# Side-chain swaps in a nanobody against a bacterial N-acetyltransferase

Target, a bacterial N-acetyltransferase: MTIQQSDDGKHGTFQLFEGKVLAGEMAYTWAGDEMLIIDHTDVNEDFRGQGVGRKLLDELIAFVRERQVKVIPLCPFAKSVFDKDPSIRDVLKV

Starting nanobody (VHH), numbered sequentially along the chain: EVQLVESGGGVVQPGGSLRLSCAASGSTYRLLLAAWYRQAPGKQRELVALILEDGTTDSADSVKGRFTISRVNAKDTVYLQMNSLRPEDTALYYCYMLFRRGSPAYDYWGQGTLVTVSS

Predicted structure:
Amino acid sequence: MTIQQSDDGKHGTFQLFEGKVLAGEMAYTWAGDEMLIIDHTDVNEDFRGQGVGRKLLDELIAFVRERQVKVIPLCPFAKSVFDKDPSIRDVLKV
Amino acid sequence: EVQLVESGGGVVQPGGSLRLSCAASGSTYRLLLAAWYRQAPGKQRELVALILEDGTTDSADSVKGRFTISRVNAKDTVYLQMNSLRPEDTALYYCYMLFRRGSPAYDYWGQGTLVTVSS
């Protein structure tokens, strides 16, 4: 599985592929220069139960840590992971 | 098309108060997040305060205890109550709103309202 990122300076996505098949996507929006909003996560139903959402989140966390920006997880999936895992809360804005 | 209209700016003496308001027109979408930013001449734009859909708020350390963000759920109107104003609070204040319009969410910025704190 490979992850691809696209970012046009306002909106961006992380997409996880199994070959040419899209397994899932996590979308985000920049809010100014210092803050990144995770606005949705979509997982292909054929890939449910394979940790696709967490893999996408981990890649996004690495991205924001490298750039020292903060995250607001409005997406319910991402919110729930932050609520359960203290080890990634260093990137949370709130 | 969504448009944000700020109001409430003006000139005030140190220690005074102002209430900024921001109203979204043309939107029937769910408001996910609203915020106030400010930019002083020659400085970078900075986040002042934010409010999430669930009522959670956060504010910059420089304004904690003095500024309070709030919203009126039924009207997509957001307020910034600014108390104990200082000369360093002088800036152009921008409203920011993020709406759920499907995927992706869409954000909008206001044109800004000027706050001047001087003797």

All structures and outcomes here were computed rather than measured, so each statement about binding is a prediction from a modeled interface.

## S103T

The starting nanobody served as the first reference, and its CDR3 residue S103 hydrogen-bonded to target H40. With threonine there, the candidate ranked about level, and the reference stayed. T103 rested against H40 without the hydrogen bond, while framework Y37 picked up target G32. The serine's bond was apparently replaceable.

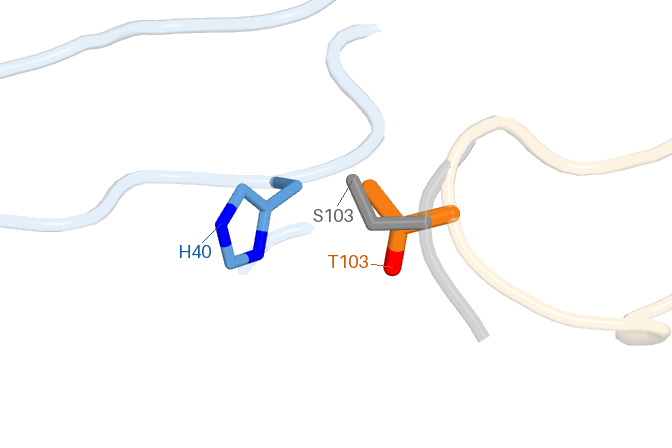
S103T beside target H40, with the old side chain in gray, the new one in orange and target residues in blue. Throughout, dashed lines are the polar contacts of just the one model drawn; the text follows the consensus of the predictions, so the two can differ.

## D58Q

D58, in CDR2, formed a salt bridge with target K93 and lay against V94. The swap was computed to be unfavorable. Q58 kept V94 but traded the salt bridge for a hydrogen bond to the K93 backbone, and binder L50 lost K93 too. A neutral amide probably could not replace a carboxylate next to this lysine.

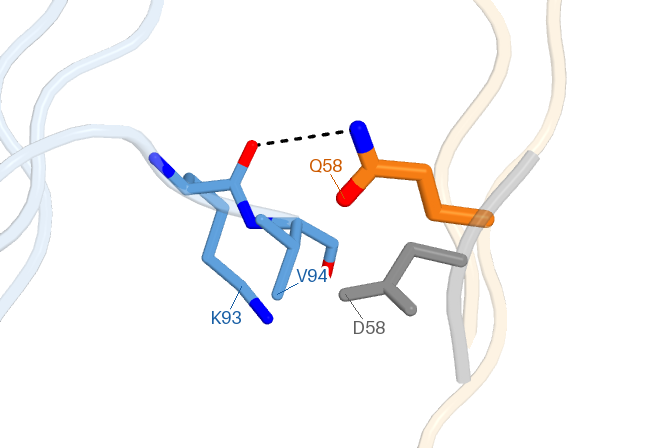
D58Q with target K93 and V94.

## L32R+S103R

CDR1 residue L32 sat against target L74, and S103 had its bond to H40. Making both arginine left the ranking essentially unchanged, so neither was kept. R32 only grazed L74, while R103 reached target T13 and formed a salt bridge with E25. Binder D107 lost its salt bridge to target K10. Gains and losses may have canceled.

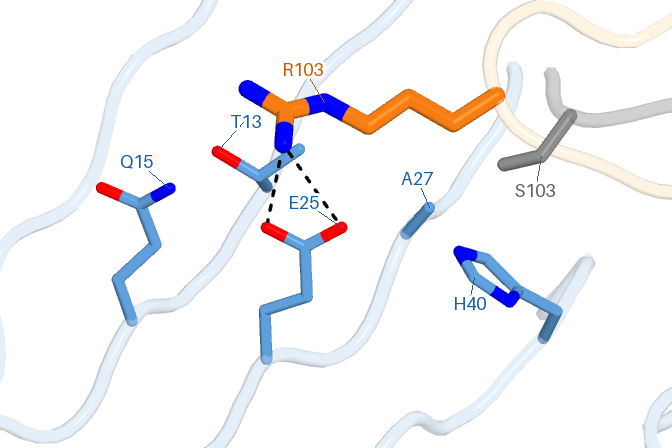
S103R among target T13, Q15, E25, A27 and H40.

## L33Y+L98M

L33, in CDR1, only brushed target I37 and I72, while L98, in CDR3, packed against I37. This candidate was a poorer predicted binder. Y33 contacted target M35, I37 and I72, and M98 added T29, but binder S103 lost its bond to H40. The extra bulk may have disturbed CDR3, though neither swap could be blamed individually.

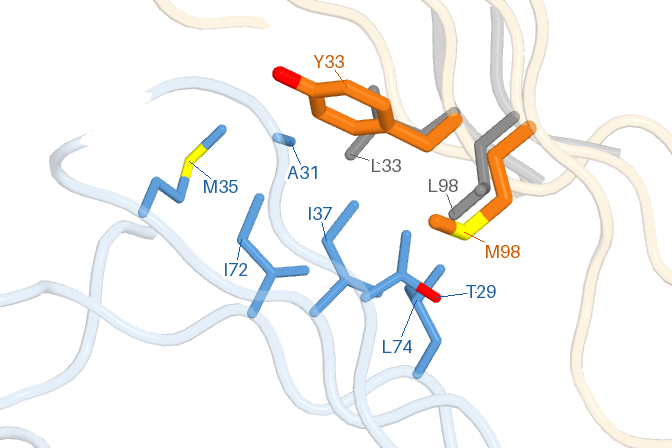
L33Y+L98M near target T29, A31, M35, I37, I72 and L74.

## L52W+A105T

L52, in CDR2, leaned on target I72, and the backbone of CDR3 residue A105 hydrogen-bonded to target D39. The pair ranked far lower. No reliable binding arrangement emerged, leaving no contacts to interpret. Tryptophan might have been too large, or the branched threonine might have distorted the loop.

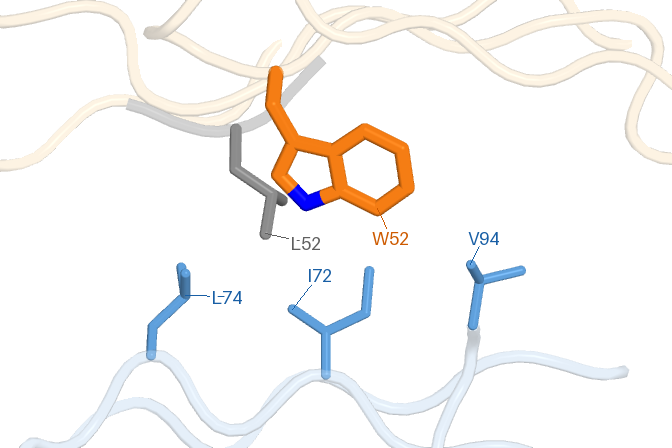
L52W with target I72, L74 and V94.

## S103N+D107R

Both swaps fell in CDR3, where S103 bonded to target H40 and D107 paired with K10. The result was computed to be strongly unfavorable. N103 made only glancing contact, and R107 formed a salt bridge with target D39 instead. The nanobody shifted, separating framework Y37 from the target A31 backbone, L47 from M35 and L50 from K93. Reversing the charge beside K10 plausibly helped displace it.

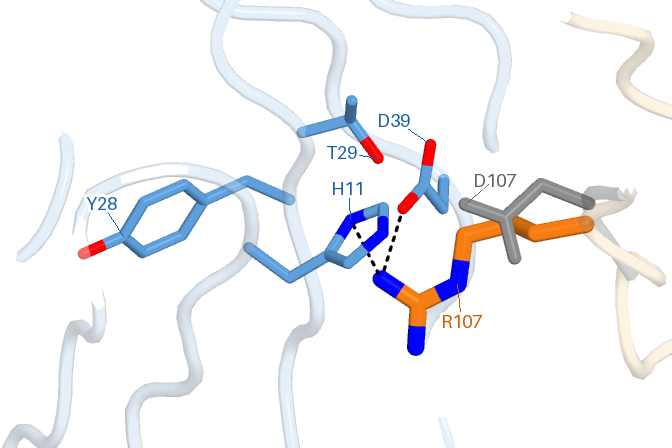
D107R near target H11, Y28, T29 and D39, with the old binder overlaid on the new pose.

## L32I+D107Q

Here the swaps replaced L32, which touched target L74, and D107, the partner of K10. The candidate ranked below the reference. I32 still met L74, but Q107 hardly reached target K10 or W30. Losing the polar link to K10 with nothing in return was the likelier cost, although isoleucine was not tested alone.

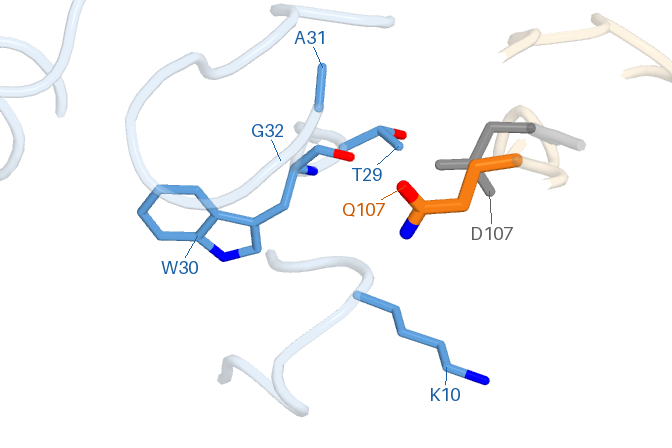
D107Q with target K10, T29, W30, A31 and G32.

## L33Y+A105Y

L33 lay at the edge of target I37 and I72, and A105 bonded to D39 through its backbone. Tyrosine at both positions gave a poorer predicted binder. Y33 hydrogen-bonded to the target W30 backbone and Y105 to D39, but the pose moved and the binder again lost its Y37–A31, L47–M35 and L50–K93 contacts with the target. The rings seemed to fit only at the expense of the original seating.

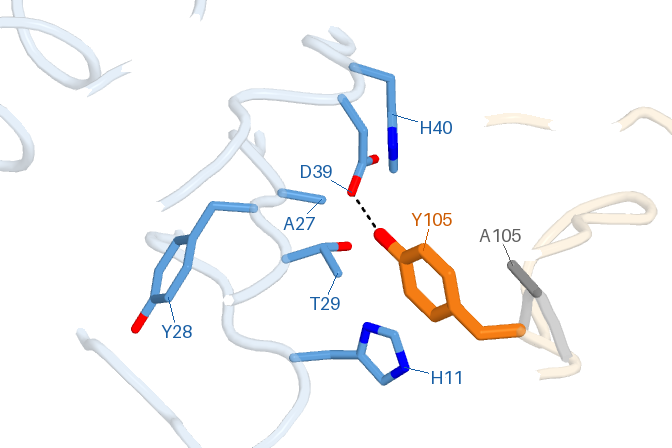
A105Y near target H11, T29, D39 and H40, with the old binder superimposed on the new pose.

## L33R

This swap changed only L33, with its faint contact to target I37 and I72. It ranked far below the reference, and the complex could not be modeled with confidence. A long, charged side chain was probably a bad match for those nonpolar isoleucines, however little the leucine had touched them.

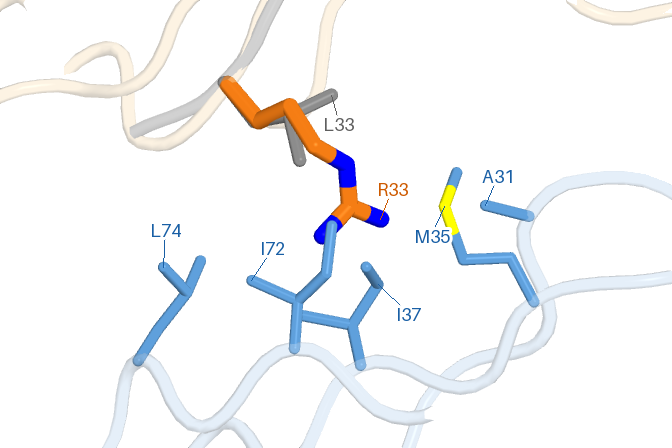
L33R placed on the earlier design's pose, near target A31, M35, I37, I72 and L74.

## S103R+D107T

S103 still held target H40, and D107 still paired with K10. This combination ranked higher and became the reference. R103 lay against H40 and formed a salt bridge with target D42, while T107 kept K10 through a hydrogen bond. Arginine likely suited this acidic stretch, but it had brought no net gain alongside L32R, so the credit belonged to the pair.

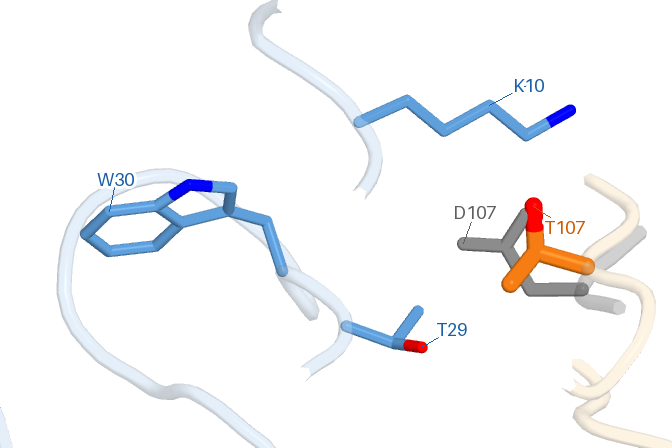
D107T with target K10, T29 and W30.

## L50A+D58N

In CDR2, L50 packed against target M35 and K93, and D58 engaged K93 and V94. The candidate was a much poorer predicted binder. A50 made no lasting contact, and N58 touched K93 without a salt bridge. Removing both nonpolar packing and charge pairing probably left this side of the interface poorly anchored.

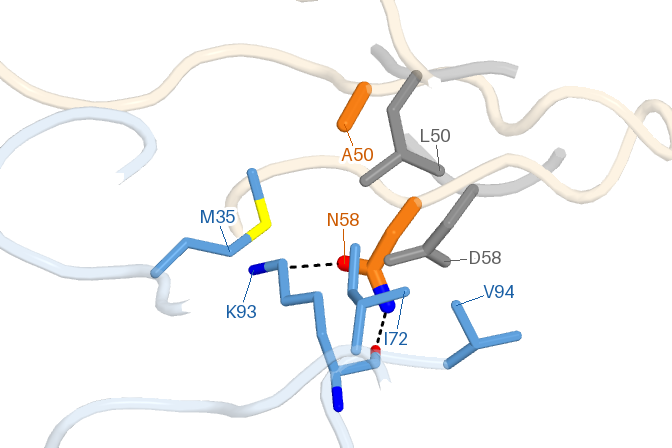
L50A+D58N with target M35, I72, K93 and V94.

## R100E+R103Y

In the current reference, CDR3 arginines R100 and R103 formed salt bridges with target D39 and D42, respectively. Replacing them was computed to be unfavorable. E100 had no stable partner, Y103 hydrogen-bonded to target E25 and touched A27 and H40, and binder A105 lost its bond to D39. A more negative loop was presumably a worse match for the aspartates.

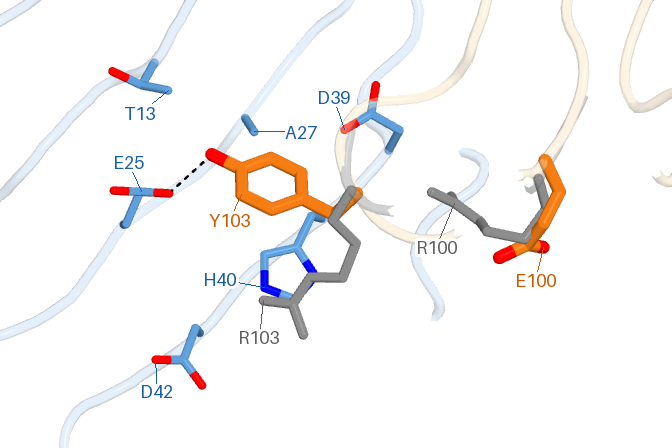
R100E+R103Y among target T13, E25, A27, D39, H40 and D42.

## L32Q+L33Y

These CDR1 neighbors faced nonpolar target residues, L32 resting on L74 and L33 skimming I37 and I72. The double swap ranked much lower. Q32 nearly lost L74, while Y33 spread across target A31, M35, I37 and I72. Binder T56 lost target V94, and A105 lost its D39 bond. Every candidate carrying Y33 had ranked lower, suggesting the ring was too bulky, though it always came with another swap.

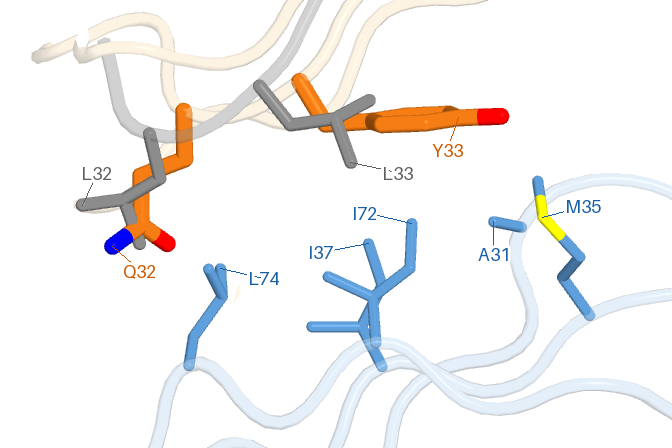
L32Q+L33Y near target A31, M35, I37, I72 and L74.

## T57I+L98Y

T57, in CDR2, had no persistent target contact, and L98 packed against I37. Together the swaps produced a better predicted binder, which took over as the reference. I57 stayed out of contact, but Y98 covered target T29, I37, D39 and L74 and hydrogen-bonded to D39. Binder L33 also settled against I37 and I72.

There were losses too: R100 gave up its salt bridge to D39, A105 its bond to D39, and P104 its contact with target H11. Tyrosine's ring and hydroxyl seemed well suited to a site mixing nonpolar and acidic groups, though an indirect contribution from I57 could not be excluded.

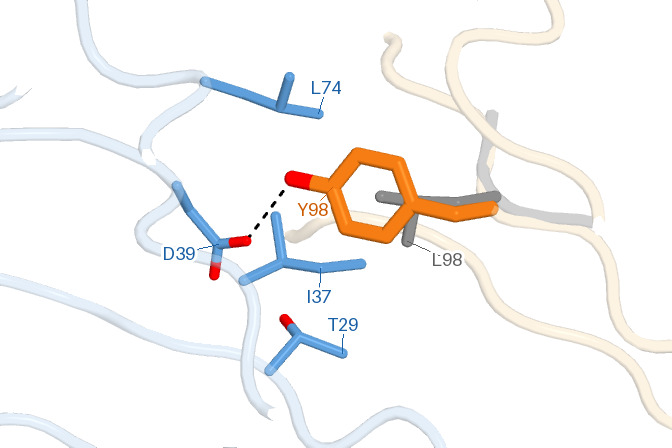
L98Y with target T29, I37, D39 and L74.

## Y96T+A105L

Y96, at the base of CDR3, hydrogen-bonded to the target W30 backbone and touched A31. A105 now only skirted target H11, T29 and D39. The candidate ranked lower. T96 lost steady contact, while L105 made backbone bonds to H11 and D39 and packed against T29, I37 and D39. Binder R100 regained its salt bridge, but Y98 lost D39 and L74. Leucine may have competed with Y98 for space, on top of the loss of Y96.

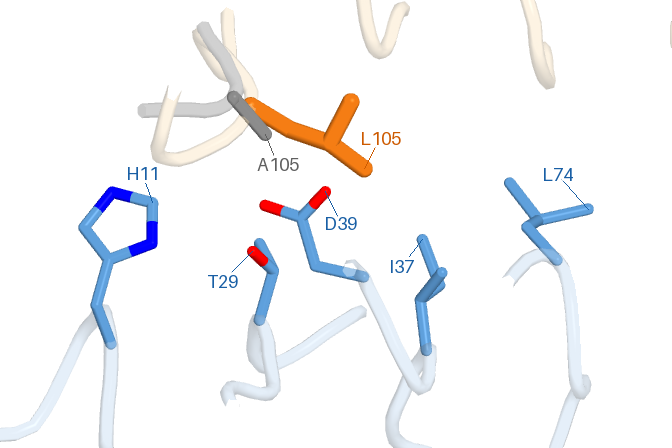
A105L among target H11, T29, I37, D39 and L74.

## P104R

CDR3 residue P104 no longer had a consistent target contact. The swap to arginine was computed to be favorable, and this candidate became the reference. R104 had no consistent contact either, and the only gain was binder R100 packing against target D39. The contacts did not really explain the result. A freer loop or extra positive charge near the acidic patch might have helped.

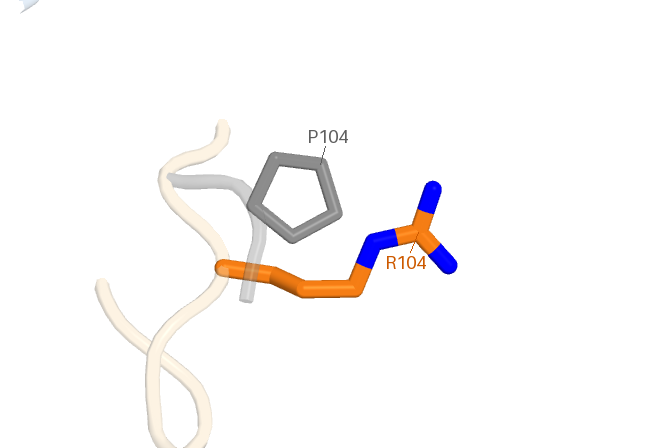
P104R, with no target residue close enough to be drawn.

## Y96E

This time Y96, bonded to the target W30 backbone and resting on A31, was changed alone. Glutamate made the nanobody a poorer predicted binder. E96 kept A31 and bonded to the target G32 backbone, but binder Y37 lost its bond to A31 and Y98 packed less against D39. As with threonine, removing the ring seemed to unsettle neighboring contacts.

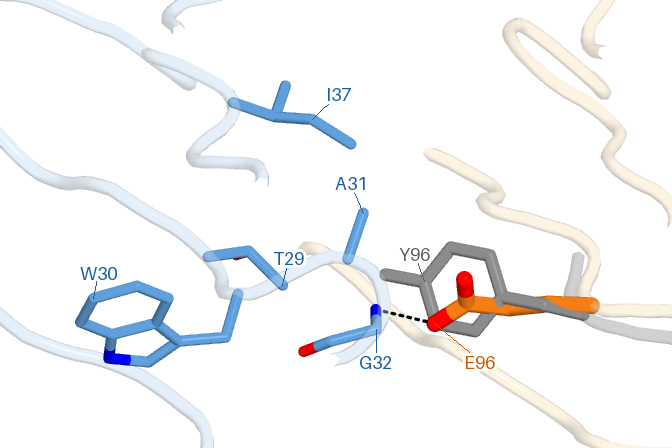
Y96E with target T29, W30, A31, G32 and I37.

## D58G+Y98W

D58 held target K93 and V94, and Y98 spanned T29, I37, D39 and L74. The pair was computed to be highly unfavorable. G58 lost K93 and scarcely met V94. W98 covered the same residues as tyrosine but hydrogen-bonded to T29 instead of D39, and binder L47, R100 and R103 each lost packing. The missing salt bridge was a likely contributor, given the other swaps at 58, so tryptophan's own effect remained unclear.

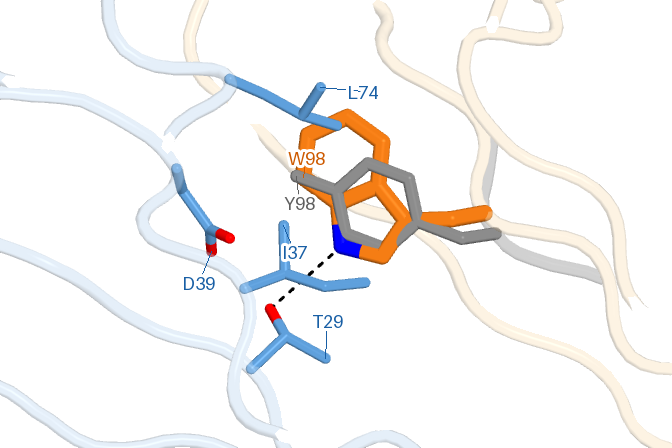
Y98W with target T29, I37, D39 and L74.

## The best design

The top candidate carried T57I+L98Y+S103R+P104R+D107T. It ranked far higher than the starting nanobody, and its interface was predicted with confidence.

Final sequence: EVQLVESGGGVVQPGGSLRLSCAASGSTYRLLLAAWYRQAPGKQRELVALILEDGTIDSADSVKGRFTISRVNAKDTVYLQMNSLRPEDTALYYCYMYFRRGRRAYTYWGQGTLVTVSS

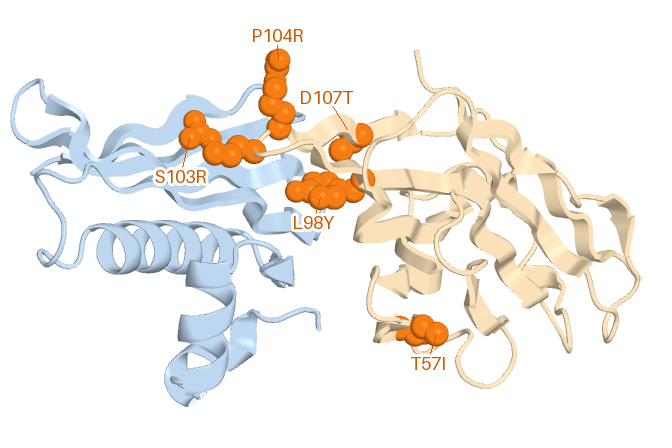
The whole final complex, with the target in pale blue, the binder in pale orange and side chains that differ from the start as orange spheres.

## What the predictions favored against this target

The predictions favored leucines at binder positions 32, 33, 47, 50 and 52, covering the nonpolar surface formed by target M35, I37, I72 and L74. Beside them, position 58 did best as an aspartate paired with target K93. Binder Y37 and Y96 supplied hydrogen bonds to the target backbone at A31 and W30, and tyrosine at 98 linked the nonpolar surface to D39.

Along target D39, H40 and D42, the predictions favored a positive CDR3, with R100 at D39 and R103 at D42. R104 helped without a clear contact. At 107, the preferred design had a small, neutral threonine, which arrived together with R103.

The clearest things to avoid were arginine at 33, a neutral residue at 58 and glutamate at 96, each tested alone. Paired swaps also cautioned against tyrosine at 33, a smaller residue at 50, bulk at 52 or 105, glutamate at 100 and arginine at 107. Added contacts tended not to pay off when they displaced the nanobody or cost it an existing anchor.